Q: The target is a bacterial YlbF family regulator.

Target sequence: MTTLSPEIEQAARTLGQALRANPAVQAYLEAAQRVAADPEAADLEKQLYATYEALIARQQKGEQIPREEVEAFYALRDRFFSHPVVQERENALQPLKSLFLEAGVELSAPLGVDYTTLAQKG

Starting minibinder: MSREEIIFEAVAAILLLLGKLFRNPKGVKYFYRFVKRYYKALGMSPEEQKEARRRLRRVARIVLREMFEDEEFEEEEEEE

Modelled complex:
């Protein structure tokens, strides 16, 4: 069956709601909103991802990307990630990563699996 | 579905969520390898494994939607 049981669906909703109440999640959401609301940052992000996707597609077709185009991409990337609201979002992401790593450790214990060690060393 | 299977799927969905949220392709790849070994130990056919992975993705999608209250994090289902 492809349908989840009602109990599992409700547990998933409960977990998501509990995570949303966490201050680190709220701080990340607020920082992400500020990036989306900043016209310059939002425009840089659109340009960055559009350029990145175009370059990846050309490389996958076997094209060599001219050096000046690679350098232009790195300049765009640097401009985007040096933007103050973007830096705030990146800073807010670090405590969120820590929260989820701790949650992963706590949830791995009942299964007897050391997921975090294996994920780090592959 | 047994209690152990329910607990495993819930934990696995949360671990998949963590991998996708942090855009850690190495962690996501390792997660799928771990889940494959577990399903294989249970004797699941390839078709049963595919359905179980679909359920895991649905759980992760529900958690993400509730956590962010944002359909922007809904992902189209990808099958391999």
């Amino acid at each position: 069956m492809t349908t989840l049981s009602p109990e599992i669906e409700q547990a998933a909703r409960t977990l998501g709601q509990a995570l949303r109440a966490n201050p680190a999640v709220q701080a990340y959401l607020e920082a992400a909103q500020r990036v989306a609301a900043d016209p310059e940052a939002a425009d840089l992000e659109k340009q960055l991802y559009a350029t990145y996707e175009a370059l990846i597609a050309r490389q996958q077709k076997g094209e060599q990307i001219p050096r000046e185009e690679v350098e232009a991409f790195y300049a765009l990337r640097d401009r985007f990630f040096s933007h103050p609201v973007v830096q705030e979002r990146e800073n807010a992401l670090q405590p969120l990563k820590s929260l989820f790593l701790e949650a992963g450790v706590e949830l791995s214990a009942p299964l007897g699996v050391d997921y975090t060690t294996l994920a780090q060393k592959g | 579905m047994s209690r152990e299977e329910i607990i495993f799927e819930a934990v696995a969905a949360i671990l998949l969520l963590l991998g996708k949220l942090f855009r850690n392709p190495k962690g996501v790849k390792y997660f799928y390898r771990f889940v494959k070994r577990y399903y294989k130990a249970l004797g699941m056919s390839p078709e049963e494994q595919k359905e179980a992975r679909r359920r895991l993705r649905r759980v992760a999608r529900i958690v993400l939607r509730e956590m962010f209250e944002d359909e922007e994090f809904e992902e189209e289902e990808e099958e391999e």

A: All structures and outcomes here are computed predictions, and none has been confirmed by experiment.

Q: What comes of changing the binder's I to P at position 7, F to K at 34 and V to G at 63?

A: The start has no reliable placement on the target, and this design comes out behind it. Its contacts are equally uncertain, but proline and glycine may destabilize helices 1 and 3.

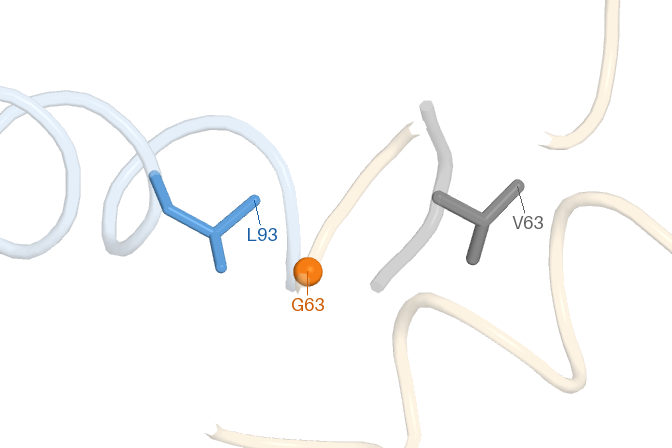
V to G at position 63 is overlaid near target L93, with the old residue gray, the new orange and the target blue. Throughout, dashed lines are the polar contacts of just the one model drawn; the text counts only contacts that most of the models share.

Q: And I to M at position 7 with L to F at 21, both in helix 1?

A: The pair is predicted to be neutral. There are still no dependable contacts to interpret.

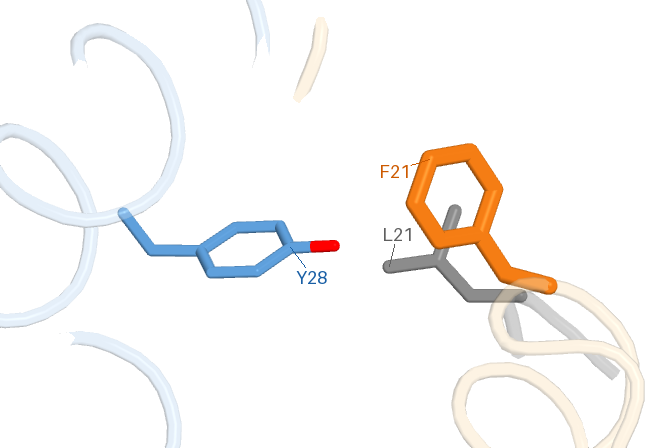
L to F at position 21 appears with target Y28.

Q: What about F to N at position 22 and Y to W at 30?

A: Predicted affinity hardly moves, and the binder's placement remains unresolved.

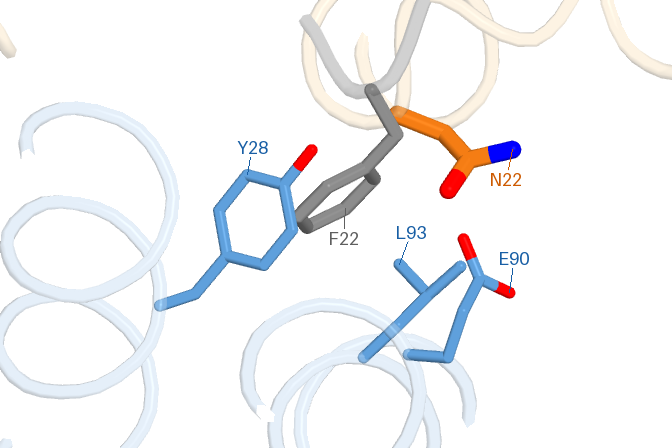
F to N at position 22 appears with target Y28, E90 and L93.

Q: How about F to I at position 8, L to F at 18 and F to A at 34?

A: The calculation is indifferent. Reshaping these hydrophobic side chains in helices 1 and 2 yields no convincing interface.

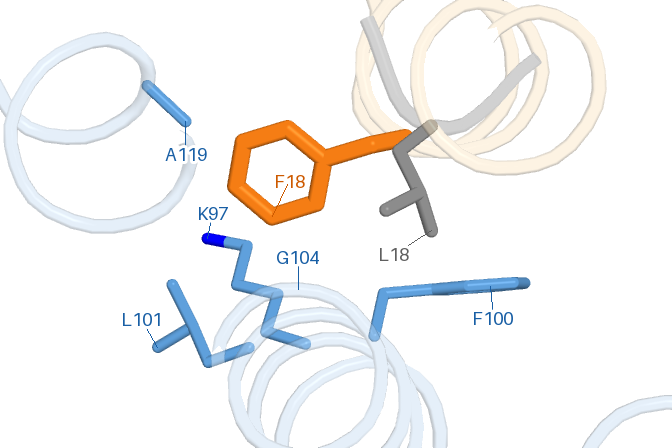
L to F at position 18 appears with target K97, F100 and L101.

Q: And F to A at position 22, E to N at 66 and F to M at 68?

A: This is disfavored, so the start remains the baseline. No trustworthy contacts explain why.

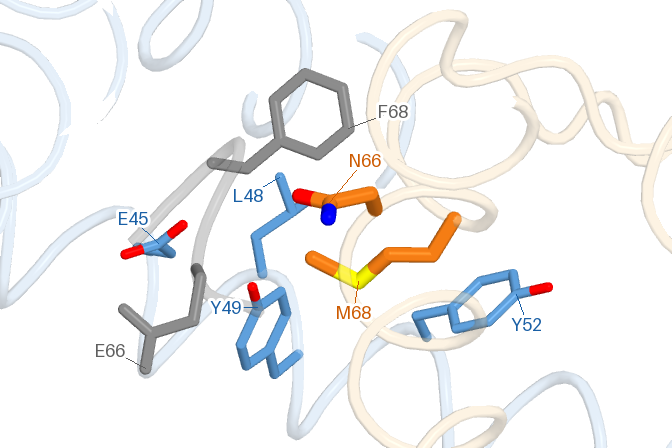
The substitutions at 66 and 68 appear with target E45, L48, Y49 and Y52.

Q: What of G to A at position 27, in helix 2, and M to T at 67, in helix 3?

A: The pair is predicted to be beneficial and becomes the baseline. The binder now settles into place, with T67 hydrogen-bonding to the backbone of target G16 and resting against L19 and V25. Threonine's hydroxyl and methyl plausibly suit this mixed site. Binder A27 makes no consistent contact but might stabilize its helix, so neither substitution gets sole credit.

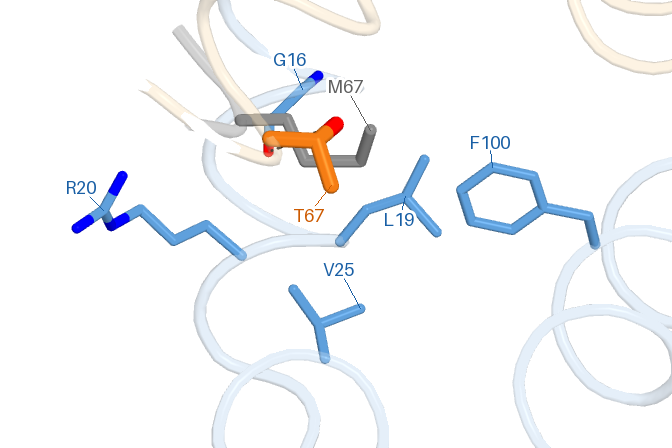
M to T at position 67 appears with target G16, L19 and V25.

Q: From there, what about I to D at position 6, which touches target I8, and T to R at 67?

A: Predicted affinity is lower, and the placement becomes uncertain. Aspartate probably suits a hydrophobic neighbor poorly, while arginine may overfill threonine's site.

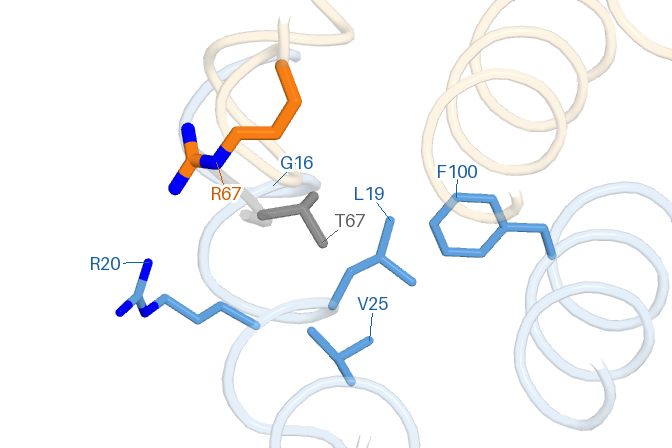
T to R at position 67 is overlaid near target G16, L19 and V25.

Q: And L to Y at position 18, I to H at 62 and E to A at 71?

A: Binder L18 grazes target K97, I62 lies against target A12 and R13, and E71 has no regular partner. The design is disfavored and lacks a clear placement, possibly because histidine packs less well than isoleucine.

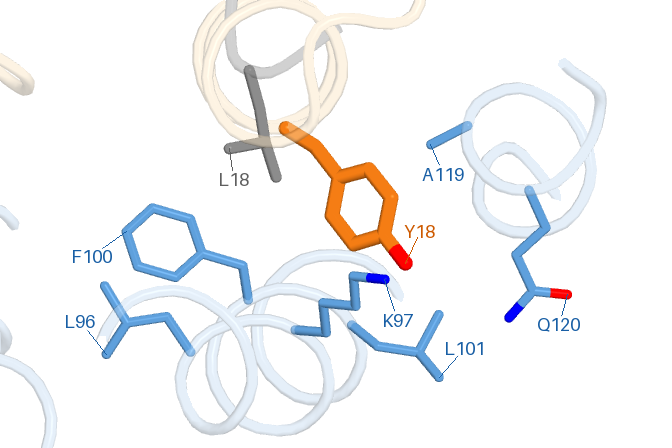
L to Y at position 18 appears with target K97, F100 and A119.

Q: How about V to H at position 11, V to E at 59 and E to D at 71?

A: Binder V11 meets target L107 and Y115, and V59 meets target L4. The set is predicted to be deleterious. No dependable interface remains, perhaps because polar groups replace hydrophobic contacts.

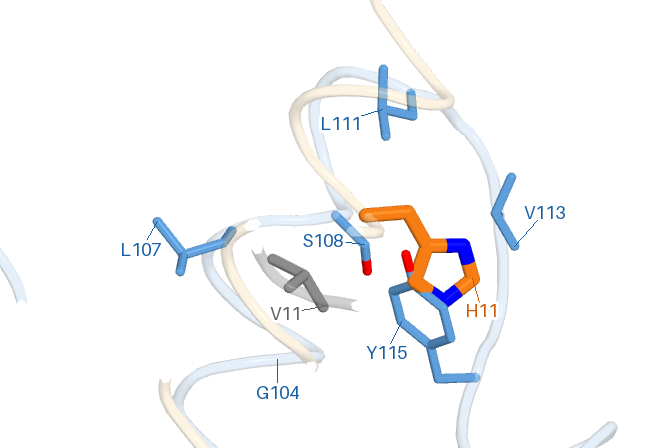
V to H at position 11 is overlaid near target L107 and Y115.

Q: What about I to M at position 7, L to Y at 18 and E to F at 69?

A: Binder I7 touches target L107, and E69 forms a salt bridge with target R20. The prediction is level, leaving the baseline unchanged. M7 meets target L111, Y18 lies against target K97 and F100, and F69 touches R20 without the charge pairing. Gains and losses may cancel.

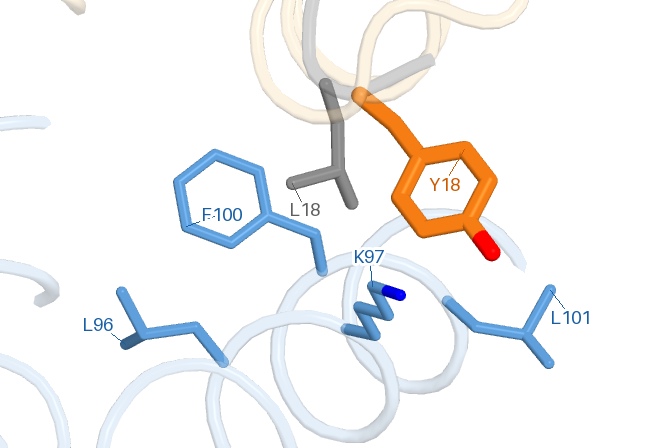
L to Y at position 18 appears with target L96, K97 and F100.

Q: And A to L at position 10, I to L at 14 and Y to K at 30?

A: Binder A10 has no consistent partner, I14 touches target F100, and Y30 touches target K121 and G122. This design is predicted to bind far more tightly and becomes the baseline. The binder shifts, with L10 reaching target A11, A12, L15 and L107, and L14 meeting target L15, F100 and A103. K30 hydrogen-bonds to the backbone of target Q120. The leucines likely fill hydrophobic space between target helices, though the three contributions cannot be separated.

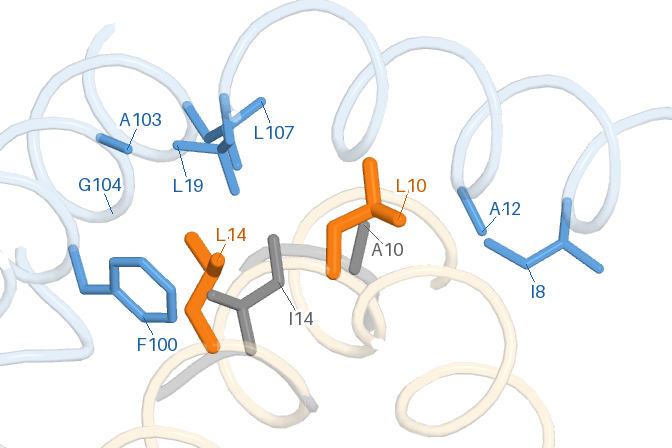
The leucine substitutions at 10 and 14 appear with target A12, F100, A103 and L107.

Q: What follows from K to R at position 30 and R to M at 33?

A: Binder K30 and R33 hydrogen-bond to the target backbone at Q120 and G122, respectively. The design comes out behind. R30 touches target L118 and M33 finds no lasting contact, suggesting that the lost bonds help hold the target's tail.

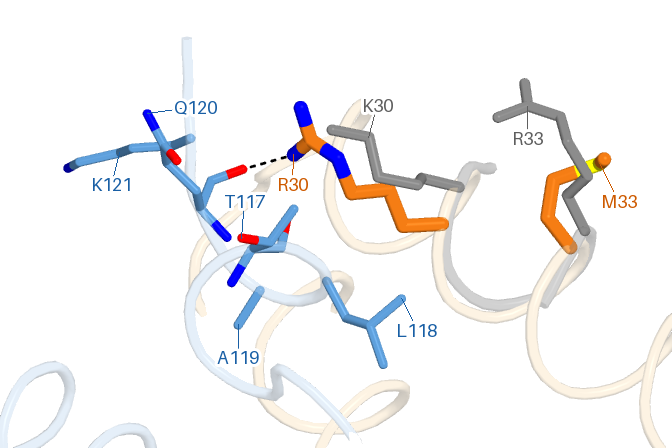
The substitutions at 30 and 33 are overlaid near target L118, Q120 and K121.

Q: And I to L at position 7 with V to I at 63?

A: Binder I7 touches target L107 and L111, and V63 touches target A12 and L15. Predicted affinity is lower. Both positions keep their partners and L7 adds target P110, but contacts elsewhere rearrange, with binder L10 losing target L107. Side-chain shape may matter, though the cause is unclear.

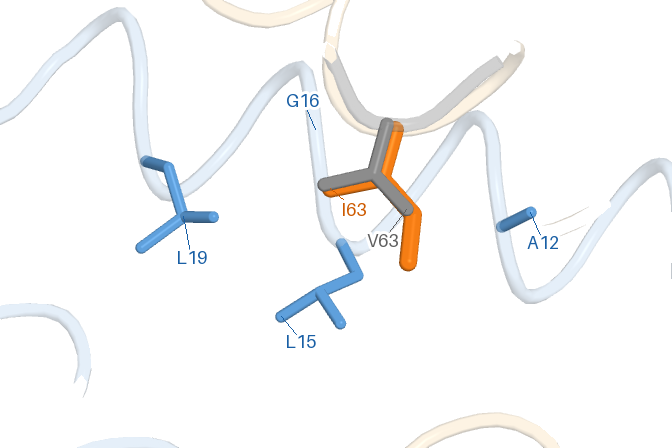
V to I at position 63 appears with target A12 and L15.

Q: What about E to R at position 4 and E to Q at 66?

A: Binder E4 touches target L111, while E66 forms a salt bridge with target R13 and a hydrogen bond with Q17. The calculation strongly disfavors the pair. The binder shifts, and R4 bonds to the backbone of target P110 and L111, but Q66 loses both polar interactions. The missing negative charge is a plausible cause.

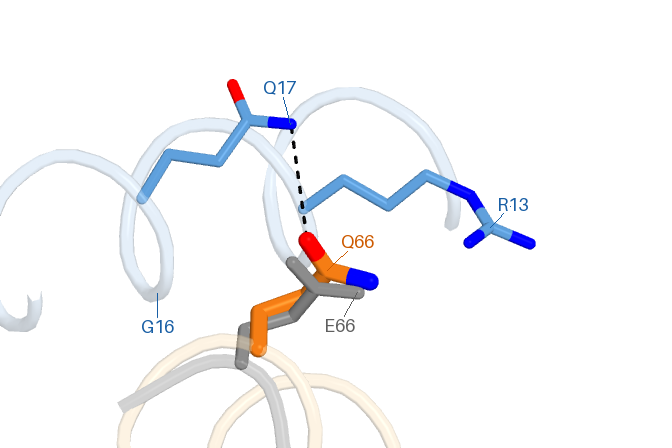
E to Q at position 66 appears with target R13, G16 and Q17.

Q: How about E to Y at position 4, L to F at 15 and L to K at 18?

A: Besides E4's contact, binder L15 meets target T116, and L18 meets target K97, F100 and L101. The design is predicted to bind much more weakly. Y4 adds target P110, but F15 only skims target L101, and K18 loses that residue. Phenylalanine may fit poorly, and lysine may be repelled by target K97.

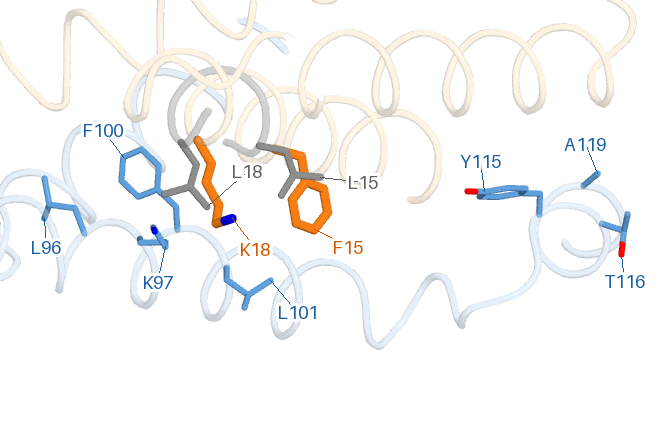
The substitutions at 15 and 18 appear with target K97, F100, L101 and T116.

Q: And L to F at position 17, R to H at 37 and E to Q at 69?

A: Binder L17 touches target F100, R37 brushes target G122, and E69 has a backbone hydrogen bond with target R20. The design falls far behind in the prediction. F17 keeps its partner, H37 has none, and Q69 touches R20 without the bond. Binder L10, V11 and F22 also lose contacts, so the larger ring may disturb helix 1.

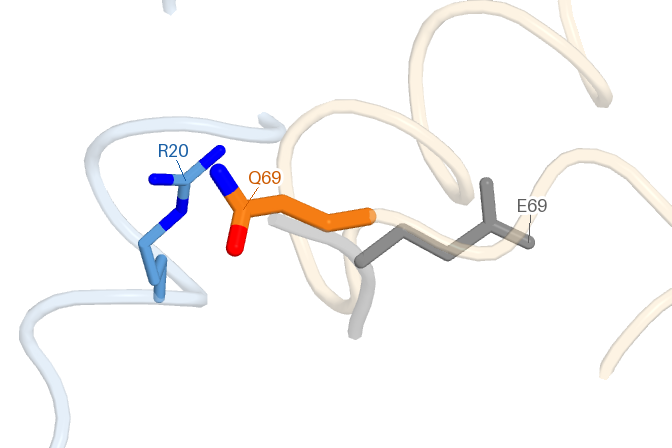
E to Q at position 69 appears with target R20.

Q: What of F to A at position 8, K to Y at 30 and T to I at 67?

A: Binder F8 rests on target Y115, while K30 and T67 bond to the target backbone. The set is predicted to be highly deleterious, with no reliable placement. Removing an aromatic contact and threonine's hydroxyl could both contribute.

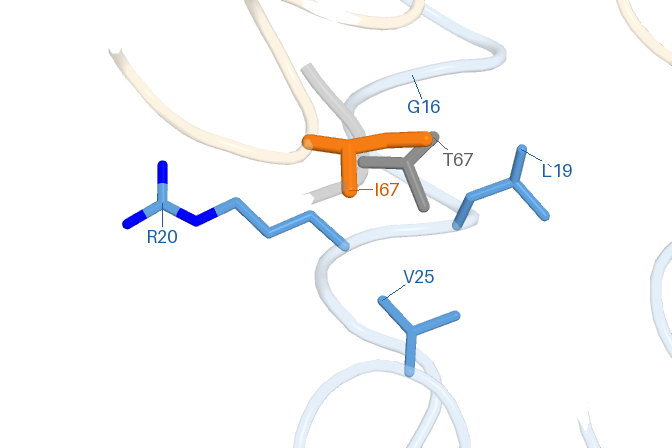
T to I at position 67 appears with target G16, L19 and V25.

Q: And F to N at position 34, R to Y at 65 and F to Y at 68?

A: Binder F34 touches target L118 and A119, R65 sits near the like-charged target R13, and F68 nestles among target V25, Y28, L29, L96 and F100. Predicted affinity is far lower, and the contacts become uncertain. Asparagine may forfeit hydrophobic packing, and burying Y68's hydroxyl may be costly.

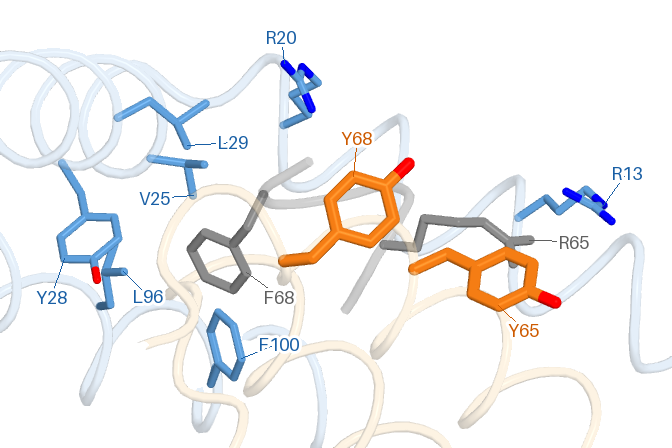
The tyrosine substitutions at 65 and 68 are overlaid near target R13, Y28 and F100.

Q: Which design leads overall?

A: The predictions favor the one carrying L10, L14, A27, K30 and T67, far ahead of the start.

Its sequence: MSREEIIFELVAALLLLLGKLFRNPKAVKKFYRFVKRYYKALGMSPEEQKEARRRLRRVARIVLRETFEDEEFEEEEEEE

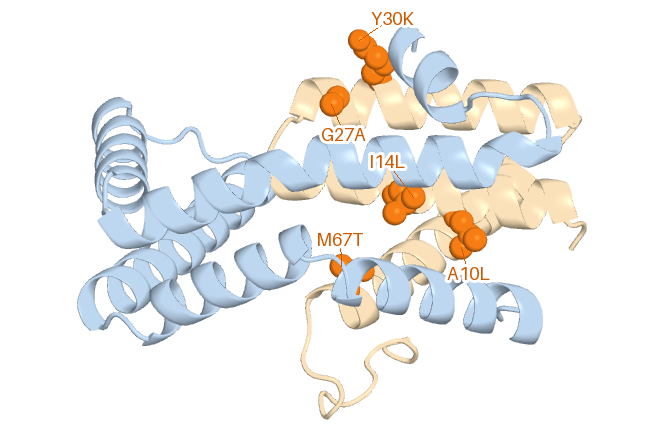
The whole complex shows the target in pale blue and the binder in pale orange, with side chains changed from the start as orange spheres.

Q: What does this target want from a binder?

A: The predictions favor hydrophobic packing along helix 1, with leucines at 10 and 14 against target L15, F100 and L107, supported by I7, V11 and L18. Binder F34 covers target L118 and A119, and F68 occupies the hydrophobic site around target Y28.

They also favor specific polar partners: a small hydroxyl-bearing residue at 67 for target G16, an acid at 66 for target R13, and K30 and R33 for the backbone of the target's tail.

Designs that put polar groups into the hydrophobic contacts or remove those polar partners are disfavored, and even conservative swaps can fall behind. Because the substitutions come in groups, each single-position preference remains an inference.